# Designing a nanobody against a DUF3006 protein

The target is a DUF3006 domain-containing protein from Bacillota. Its site combines a helix bearing hydrophobic side chains, the tail beyond it, and strands with several charged residues.

Target sequence: MHTGIIDRFENRFAIIEYKDGSTKVMKKTRLPSDAQIGDQLFFHDDHSITIDTMGTAQLKKEIDTLADDLFEE

Starting nanobody: QVQLVESGGGLVQAGGSLRLSCAASGRTSSIVVAGWFRQAPGKEREFVAVVWLGEGTTDYAHSVKGRFTISRDNAKNTVYLQMNSLKPEDTAVYYCAVLARYSLGRIPLYWGQGTQVTVSS

The predicted pose of the binder on its target:
Amino acid sequence: MHTGIIDRFENRFAIIEYKDGSTKVMKKTRLPSDAQIGDQLFFHDDHSITIDTMGTAQLKKEIDTLADDLFEE
Amino acid sequence: QVQLVESGGGLVQAGGSLRLSCAASGRTSSIVVAGWFRQAPGKEREFVAVVWLGEGTTDYAHSVKGRFTISRDNAKNTVYLQMNSLKPEDTAVYYCAVLARYSLGRIPLYWGQGTQVTVSS
């Protein structure tokens, strides 16, 4: 099992970025129907793809924390 | 990578207005937060304004609240700073900065080169 983040959608494709910075293109139909840009995904050994809901929330929290620290008086 | 280019600076008399632009290029779909900073000669860089690009939440430094407005045009990948009722104390180099979504094990921060704003009395 490994993870990636949805970078963007282009037509019927999704662009996924992995931790090493590499990207992969796959059809949106391979993803959960509620997947959104910025979601972290689990890529399971059985080739299923699910949304890492807790990991996605943590990434958003890290961004908000950095923004609050950076953009302050 | 993301590249940022500020424009719209210049010389203006006190009480005047300027609109700064920050045009983003490259991996712009990843940008989630954008803001403005300024640095006057001999002073530390200070926060001016910030916007979260998703929900549009904004915040401002107390010294500019009510006079400056940050906005964005996501279709053009551009963030603006409308500066009204300018004072000589607003004289500084203004910098655009953005936070992008997680990449290469971190949340990257990008800076523009800055644009000079000079407010004469």

All structures and binding effects here come from computation rather than measurement. Numbering is sequential along each chain, without an antibody scheme. Every replacement is made in the binder, on the best design so far, called the template.

1. In CDR3, Leu99 touches target Leu66 and Ala67, Ile107 touches target Glu62, Ile63 and Leu66, and Pro108 has no steady partner. True or false: p.Leu99Val + p.Ile107Val + p.Pro108Glu would favor binding? False; it is predicted to disfavor binding strongly. No reliable complex emerges, perhaps because two helix contacts shrink together in this template.

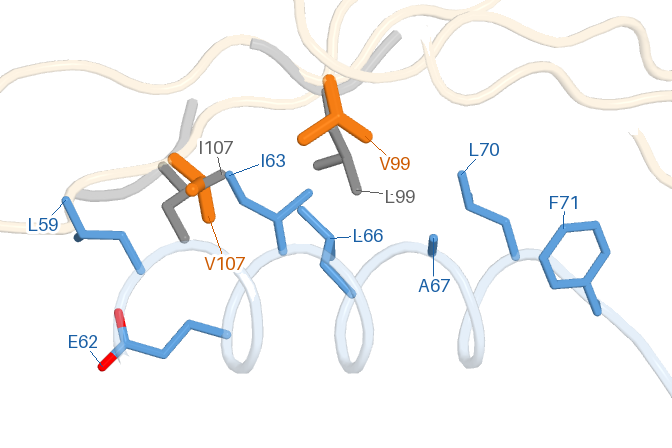
Replacements p.Leu99Val + p.Ile107Val near target Ile63, Leu66 and Ala67, with old side chains gray, new ones orange and target residues blue. In every panel, a dashed line is a polar contact in that particular model; the description keeps to bonds found in a majority of the models.

2. Gly105 in CDR3 makes no lasting target contact. Should we expect p.Gly105Asp to boost binding? No, expect a decline. The binder's placement becomes uncertain, so contacts offer no explanation.

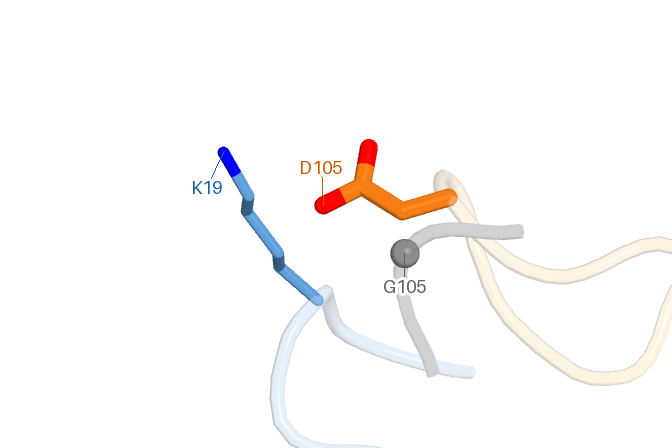
Replacement p.Gly105Asp with target Lys19.

3. Neighboring Leu104 grazes target Lys19, Asp20 and Gly21. Where does p.Leu104Ile belong: stronger binder, weaker binder, or no change? Stronger, by prediction, and it becomes the template. Ile104 has no steady partner, but binder Arg101 gains contact with target Ile63, suggesting an indirect effect through loop shape.

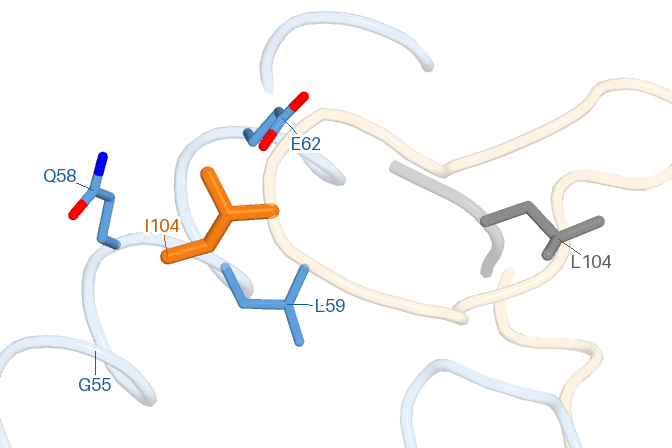
Replacement p.Leu104Ile with target Gln58, Leu59 and Glu62, the old binder laid onto the new pose.

4. Gly105 now brushes target Glu62. If you try p.Gly105Asp here, what do you anticipate? A decline is predicted. Asp105 finds no lasting partner, so the loop may lose glycine's flexibility without compensation.

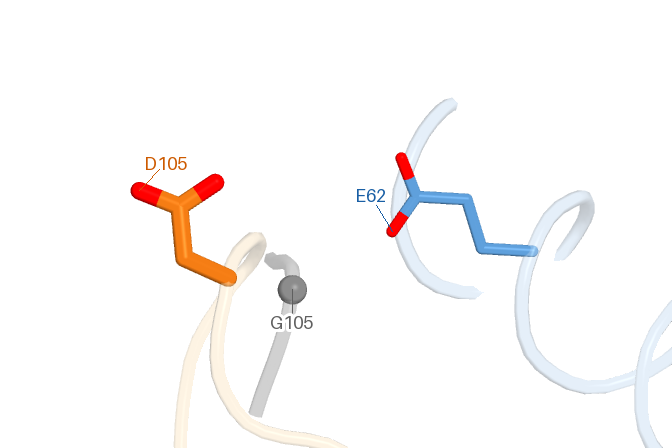
Replacement p.Gly105Asp with target Glu62.

5. Leu99 rests against target Leu66, Ala67 and Leu70. True or false: p.Leu99Val strengthens binding? False; predicted binding gets much weaker. The binder has no dependable placement, suggesting that this version of CDR3 needs leucine's reach to the helix.

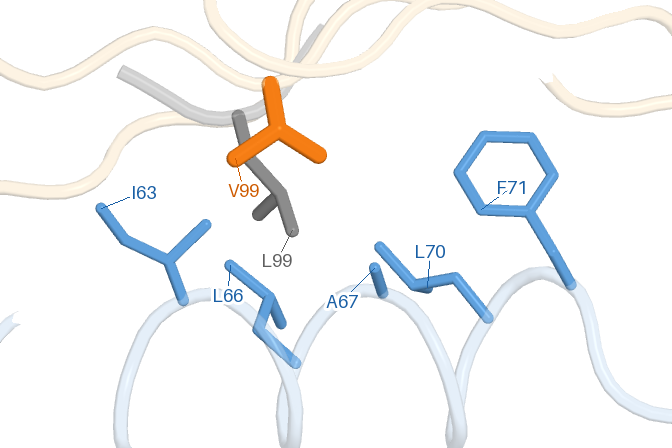
Replacement p.Leu99Val near target Leu66, Ala67 and Leu70.

6. Leu99 has those same partners, Arg101 touches target Ile5, Gly38, Leu59 and Ile63, and Ile104 touches nothing consistently. True or false: p.Leu99Asp + p.Arg101Tyr + p.Ile104Gly would favor binding? False; modelled binding falls sharply. No clear arrangement results. Placing a carboxylate against hydrophobic residues is a plausible cause, though it is not isolated.

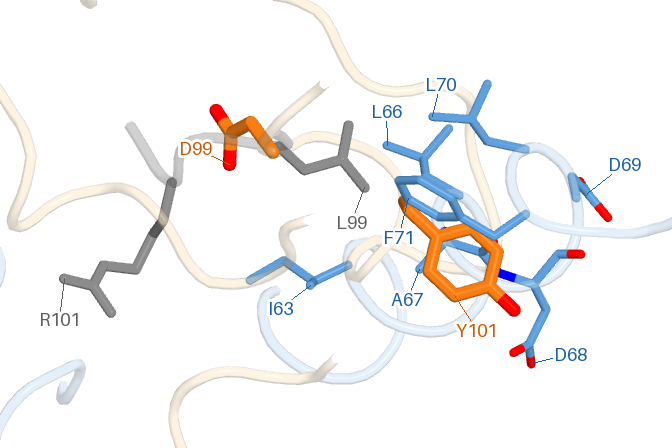
Replacements p.Leu99Asp + p.Arg101Tyr, laid onto the earlier pose, with target Ile63, Leu66 and Leu70.

7. Val32 in CDR1 touches target Ile63, Gly105 skims target Glu62, and Pro108 lacks a steady partner. Should we expect p.Val32Tyr + p.Gly105Asp + p.Pro108Glu to boost binding? Yes, a boost is predicted, and all three enter the template. Tyr32 keeps its contact, Glu108 remains unpartnered, and Asp105 forms a salt bridge with target Lys19. Binder Arg101 trades some packing for salt bridges with target Asp7 and Glu17. Charge pairing may explain the gain, but no single replacement can claim it.

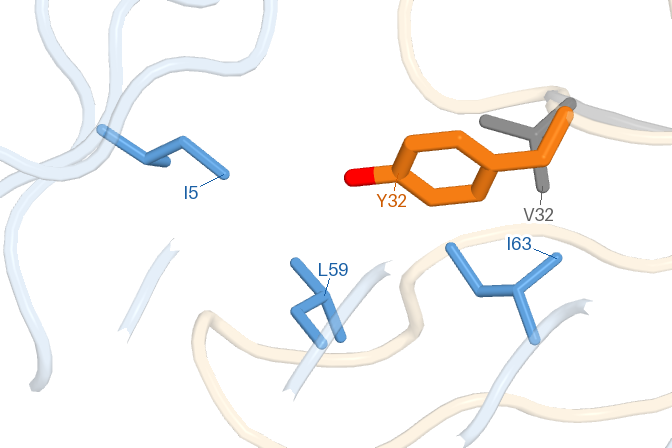
Replacement p.Val32Tyr near target Ile5, Leu59 and Ile63.

8. Leu109 in CDR3 lies against target Leu70. Which bin takes p.Leu109Ala: stronger binder, weaker binder, or no change? Stronger, as computed, making this the template. Ala109 only grazes that leucine, while framework Phe37 regains a contact with it lost in design 7. The smaller side chain may let the helix settle against the framework.

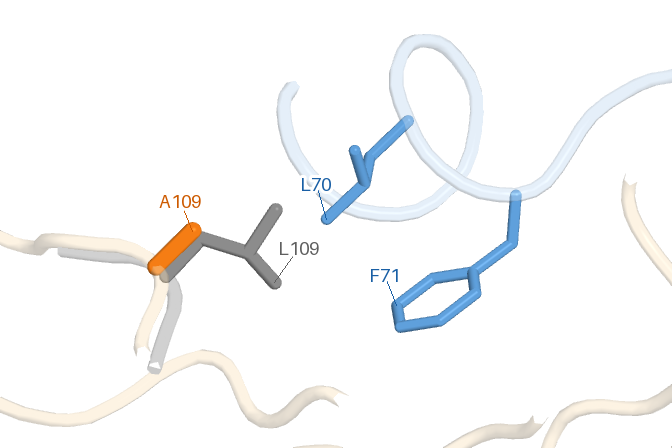
Replacement p.Leu109Ala near target Leu70 and Phe71.

9. Gly35 in CDR1 and Ala97 in CDR3 lightly touch target Phe71, while Arg101 engages target Ile5, Asp7 and Glu17. What would you anticipate from p.Gly35His + p.Ala97Val + p.Arg101Gln? A large predicted decline. The complex is poorly defined; crowding the phenylalanine and losing salt bridges could both contribute.

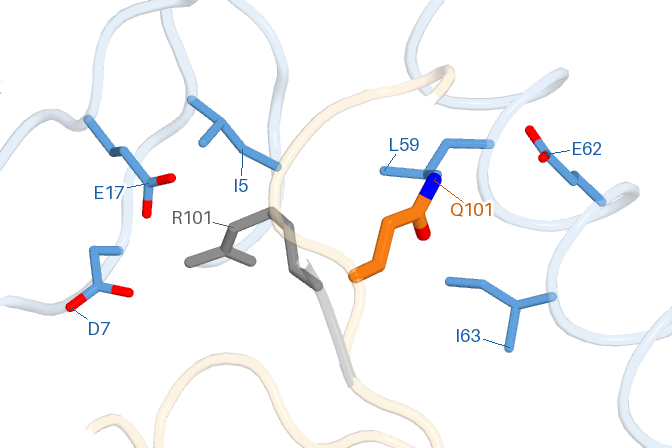
Replacement p.Arg101Gln, laid onto the earlier pose, with target Ile5, Asp7 and Glu17.

10. In CDR1, Arg27 pairs with target Glu17, Ser29 hydrogen-bonds to target Asp7, and Tyr32 touches target Ile63. True or false: p.Arg27His + p.Ser29Arg + p.Tyr32Leu strengthens binding? False; computed binding gets far weaker. Without a trustworthy structure, we can only suspect disrupted polar contacts with the acidic strand residues.

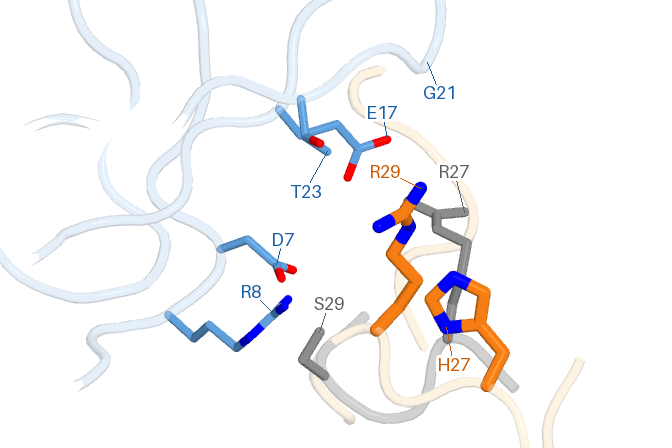
Replacements p.Arg27His + p.Ser29Arg near target Asp7, Arg8 and Glu17.

11. Tyr32 meets target Ile63, Arg101 bridges target Asp7 and Glu17, and Ala109 brushes target Leu70. True or false: p.Tyr32Trp + p.Arg101Asp + p.Ala109Phe would favor binding? False; a steep loss is predicted. No convincing complex forms. Reversing the charge beside two carboxylates probably causes repulsion, although the added bulk may also matter.

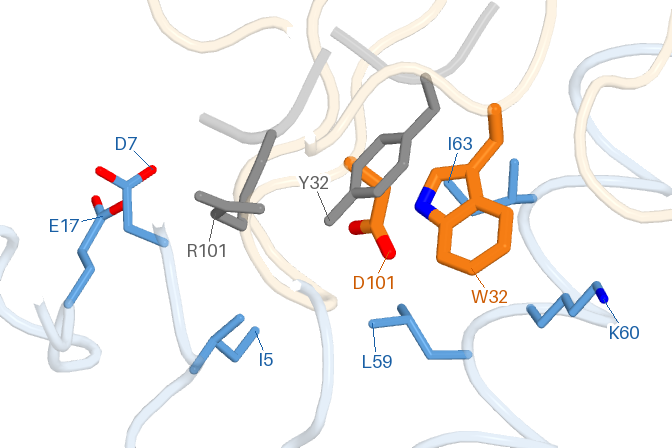
Replacements p.Tyr32Trp + p.Arg101Asp near target Asp7, Glu17 and Ile63.

12. Ile104 now sits against target Gly4, Ile5 and Lys19. Should we expect p.Ile104Leu to boost binding? No, expect essentially no change, and the template stays. Leucine keeps those partners and adds target Glu17 and Tyr18, so either hydrophobic shape seems acceptable in this setting.

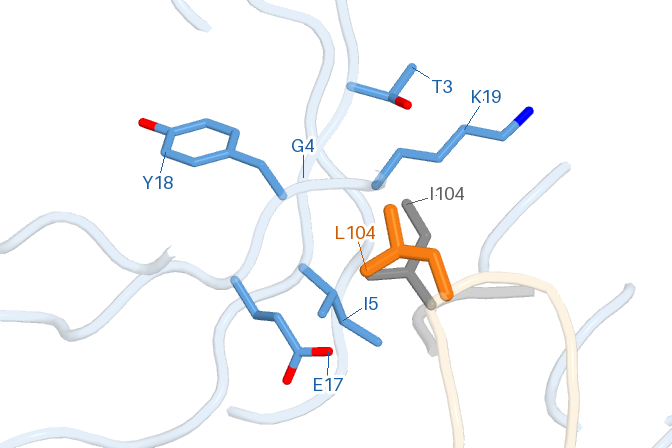
Replacement p.Ile104Leu near target Gly4, Ile5 and Lys19.

13. Leu99 touches target Leu66, Ala67, Leu70 and Phe71, Ile107 touches target Leu59, Ile63 and Leu66, and Arg106 has no regular partner. How would you sort p.Leu99Val + p.Arg106Lys + p.Ile107Val: stronger, weaker, or no change? Stronger, by prediction, and all three join the template. Val99 meets target Ile63, Leu66 and Ala67, Val107 meets target Glu62 and Leu66, and Lys106 stays unpartnered. Binder Ile104 gains contact with target Tyr18 and a backbone hydrogen bond to target Gln40. Both valines also appear in design 1, so their value apparently depends on the surrounding sequence.

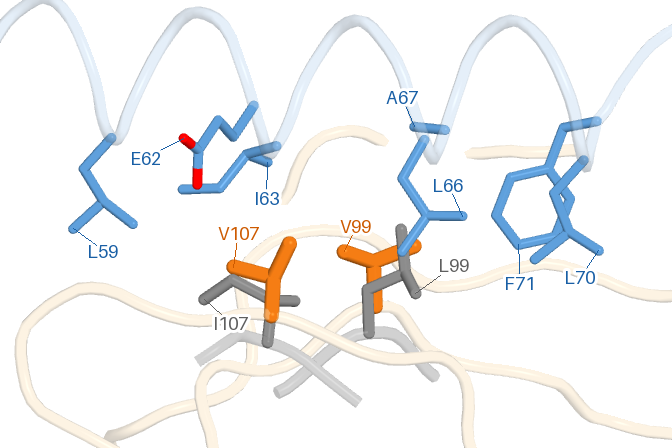
Replacements p.Leu99Val + p.Ile107Val near target Glu62, Ile63 and Leu66.

14. Trp52 in CDR2 hydrogen-bonds to target Asp64 and touches target Ala67, Ile104 lies across the strands, and Val107 meets the helix. If you try p.Trp52Lys + p.Ile104His + p.Val107Thr, what do you anticipate? A severe decline in modelled binding. The binder cannot be placed reliably, perhaps because packing side chains become more polar across the site.

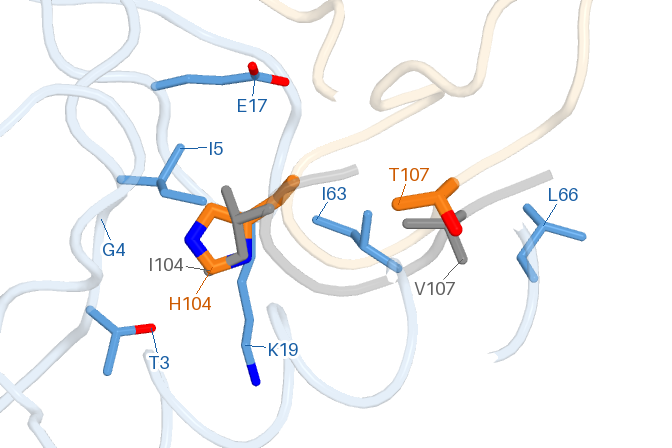
Replacements p.Ile104His + p.Val107Thr near target Ile5, Lys19 and Leu66.

15. Ala109 just reaches target Leu66 and Leu70. True or false: p.Ala109Phe strengthens binding? False; predicted binding gets weaker. Phe109 contacts target Leu70 and Phe71, but framework Trp111 loses its hold on that leucine. As with Leu109, bulk here seems to compete with framework packing.

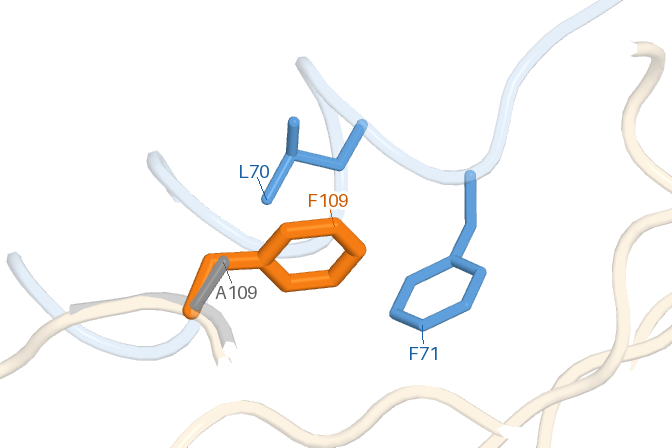
Replacement p.Ala109Phe near target Leu70 and Phe71.

16. Ser30 in CDR1 grazes target Asp7, Ala97 rests on target Phe71, and Ser103 in CDR3 skims target Glu17. True or false: p.Ser30Thr + p.Ala97Arg + p.Ser103Tyr would favor binding? False; it is predicted to disfavor binding greatly. Thr30 hydrogen-bonds to target Asp7 as Ser29 lets go, and Tyr103 finds no steady partner. Arg97 meets target Leu70 and Phe71, while binder Phe37 and Val99 lose some helix packing. A bulky charge in this hydrophobic patch may be responsible.

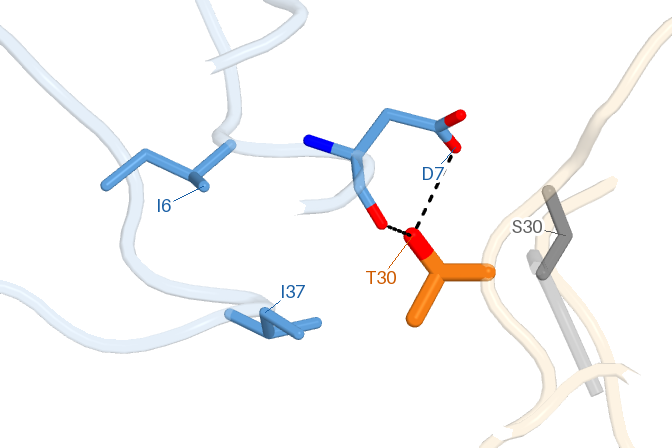
Replacement p.Ser30Thr near target Ile6, Asp7 and Ile37.

17. Val33 in CDR1 contacts target Ala67 and Phe71. Should we expect p.Val33Ile to boost binding? No, expect a decline. Ile33 touches target Ile63 and Phe71, while binder Trp52 loses both target Asp64 and Ala67. One extra carbon may be enough to disturb that fit.

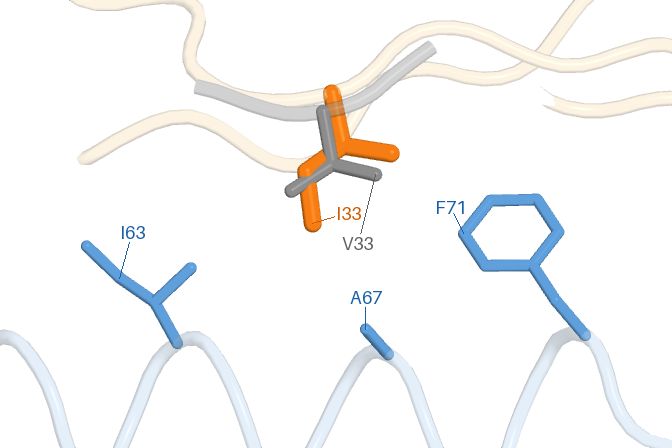
Replacement p.Val33Ile near target Ile63, Ala67 and Phe71.

18. Tyr32 touches target Ile63, Val33 touches target Ala67 and Phe71, and Ile104 spans the strands, bonded to target Gln40. Which bin takes p.Tyr32Val + p.Val33Ile + p.Ile104Leu: stronger, weaker, or no change? Much weaker, as computed. No dependable arrangement remains. Ile33 alone costs less, suggesting that one or both reversions add to the loss.

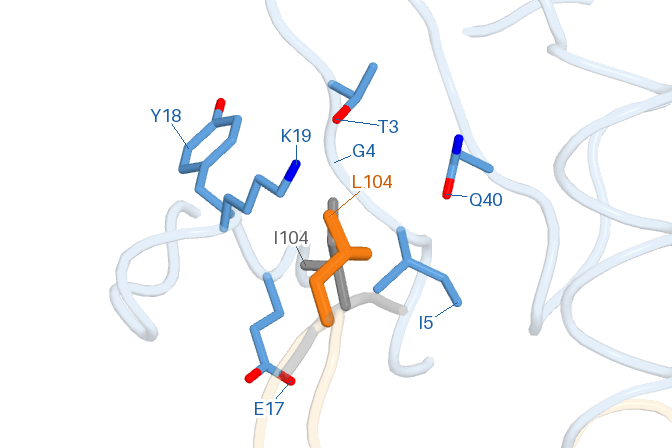
Replacement p.Ile104Leu near target Ile5, Tyr18 and Gln40.

Design 13 is the best overall, with a confidently modelled interface and far better predicted binding than the start. It carries p.Val32Tyr + p.Leu99Val + p.Leu104Ile + p.Gly105Asp + p.Arg106Lys + p.Ile107Val + p.Pro108Glu + p.Leu109Ala.

Final nanobody: QVQLVESGGGLVQAGGSLRLSCAASGRTSSIYVAGWFRQAPGKEREFVAVVWLGEGTTDYAHSVKGRFTISRDNAKNTVYLQMNSLKPEDTAVYYCAVVARYSIDKVEAYWGQGTQVTVSS

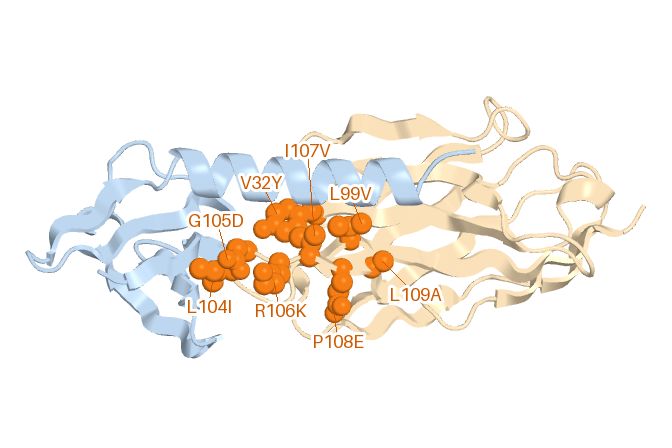
The final complex, target pale blue and binder pale orange, with side chains that differ from the start as orange spheres.

So what does this target want? Along its helix and tail, the predictions favor a closely fitted hydrophobic binder surface: aromatics at 32, 37, 47, 52 and 111, valines at 33, 50, 99 and 107, and small residues at 35, 97 and 109. Toward the strands, they favor a branched hydrophobic residue at 104 and complementary polar groups, with Arg27, Ser29 and Arg101 facing target Asp7 and Glu17, and Asp105 facing target Lys19.

They disfavor extra bulk at binder positions 33 and 109. Less certainly, since those replacements come in groups, they disfavor charge at 97 or 99 and the loss of Arg101. Val99 and Asp105 are favored only in combination with other replacements, so judge each alongside its neighbors.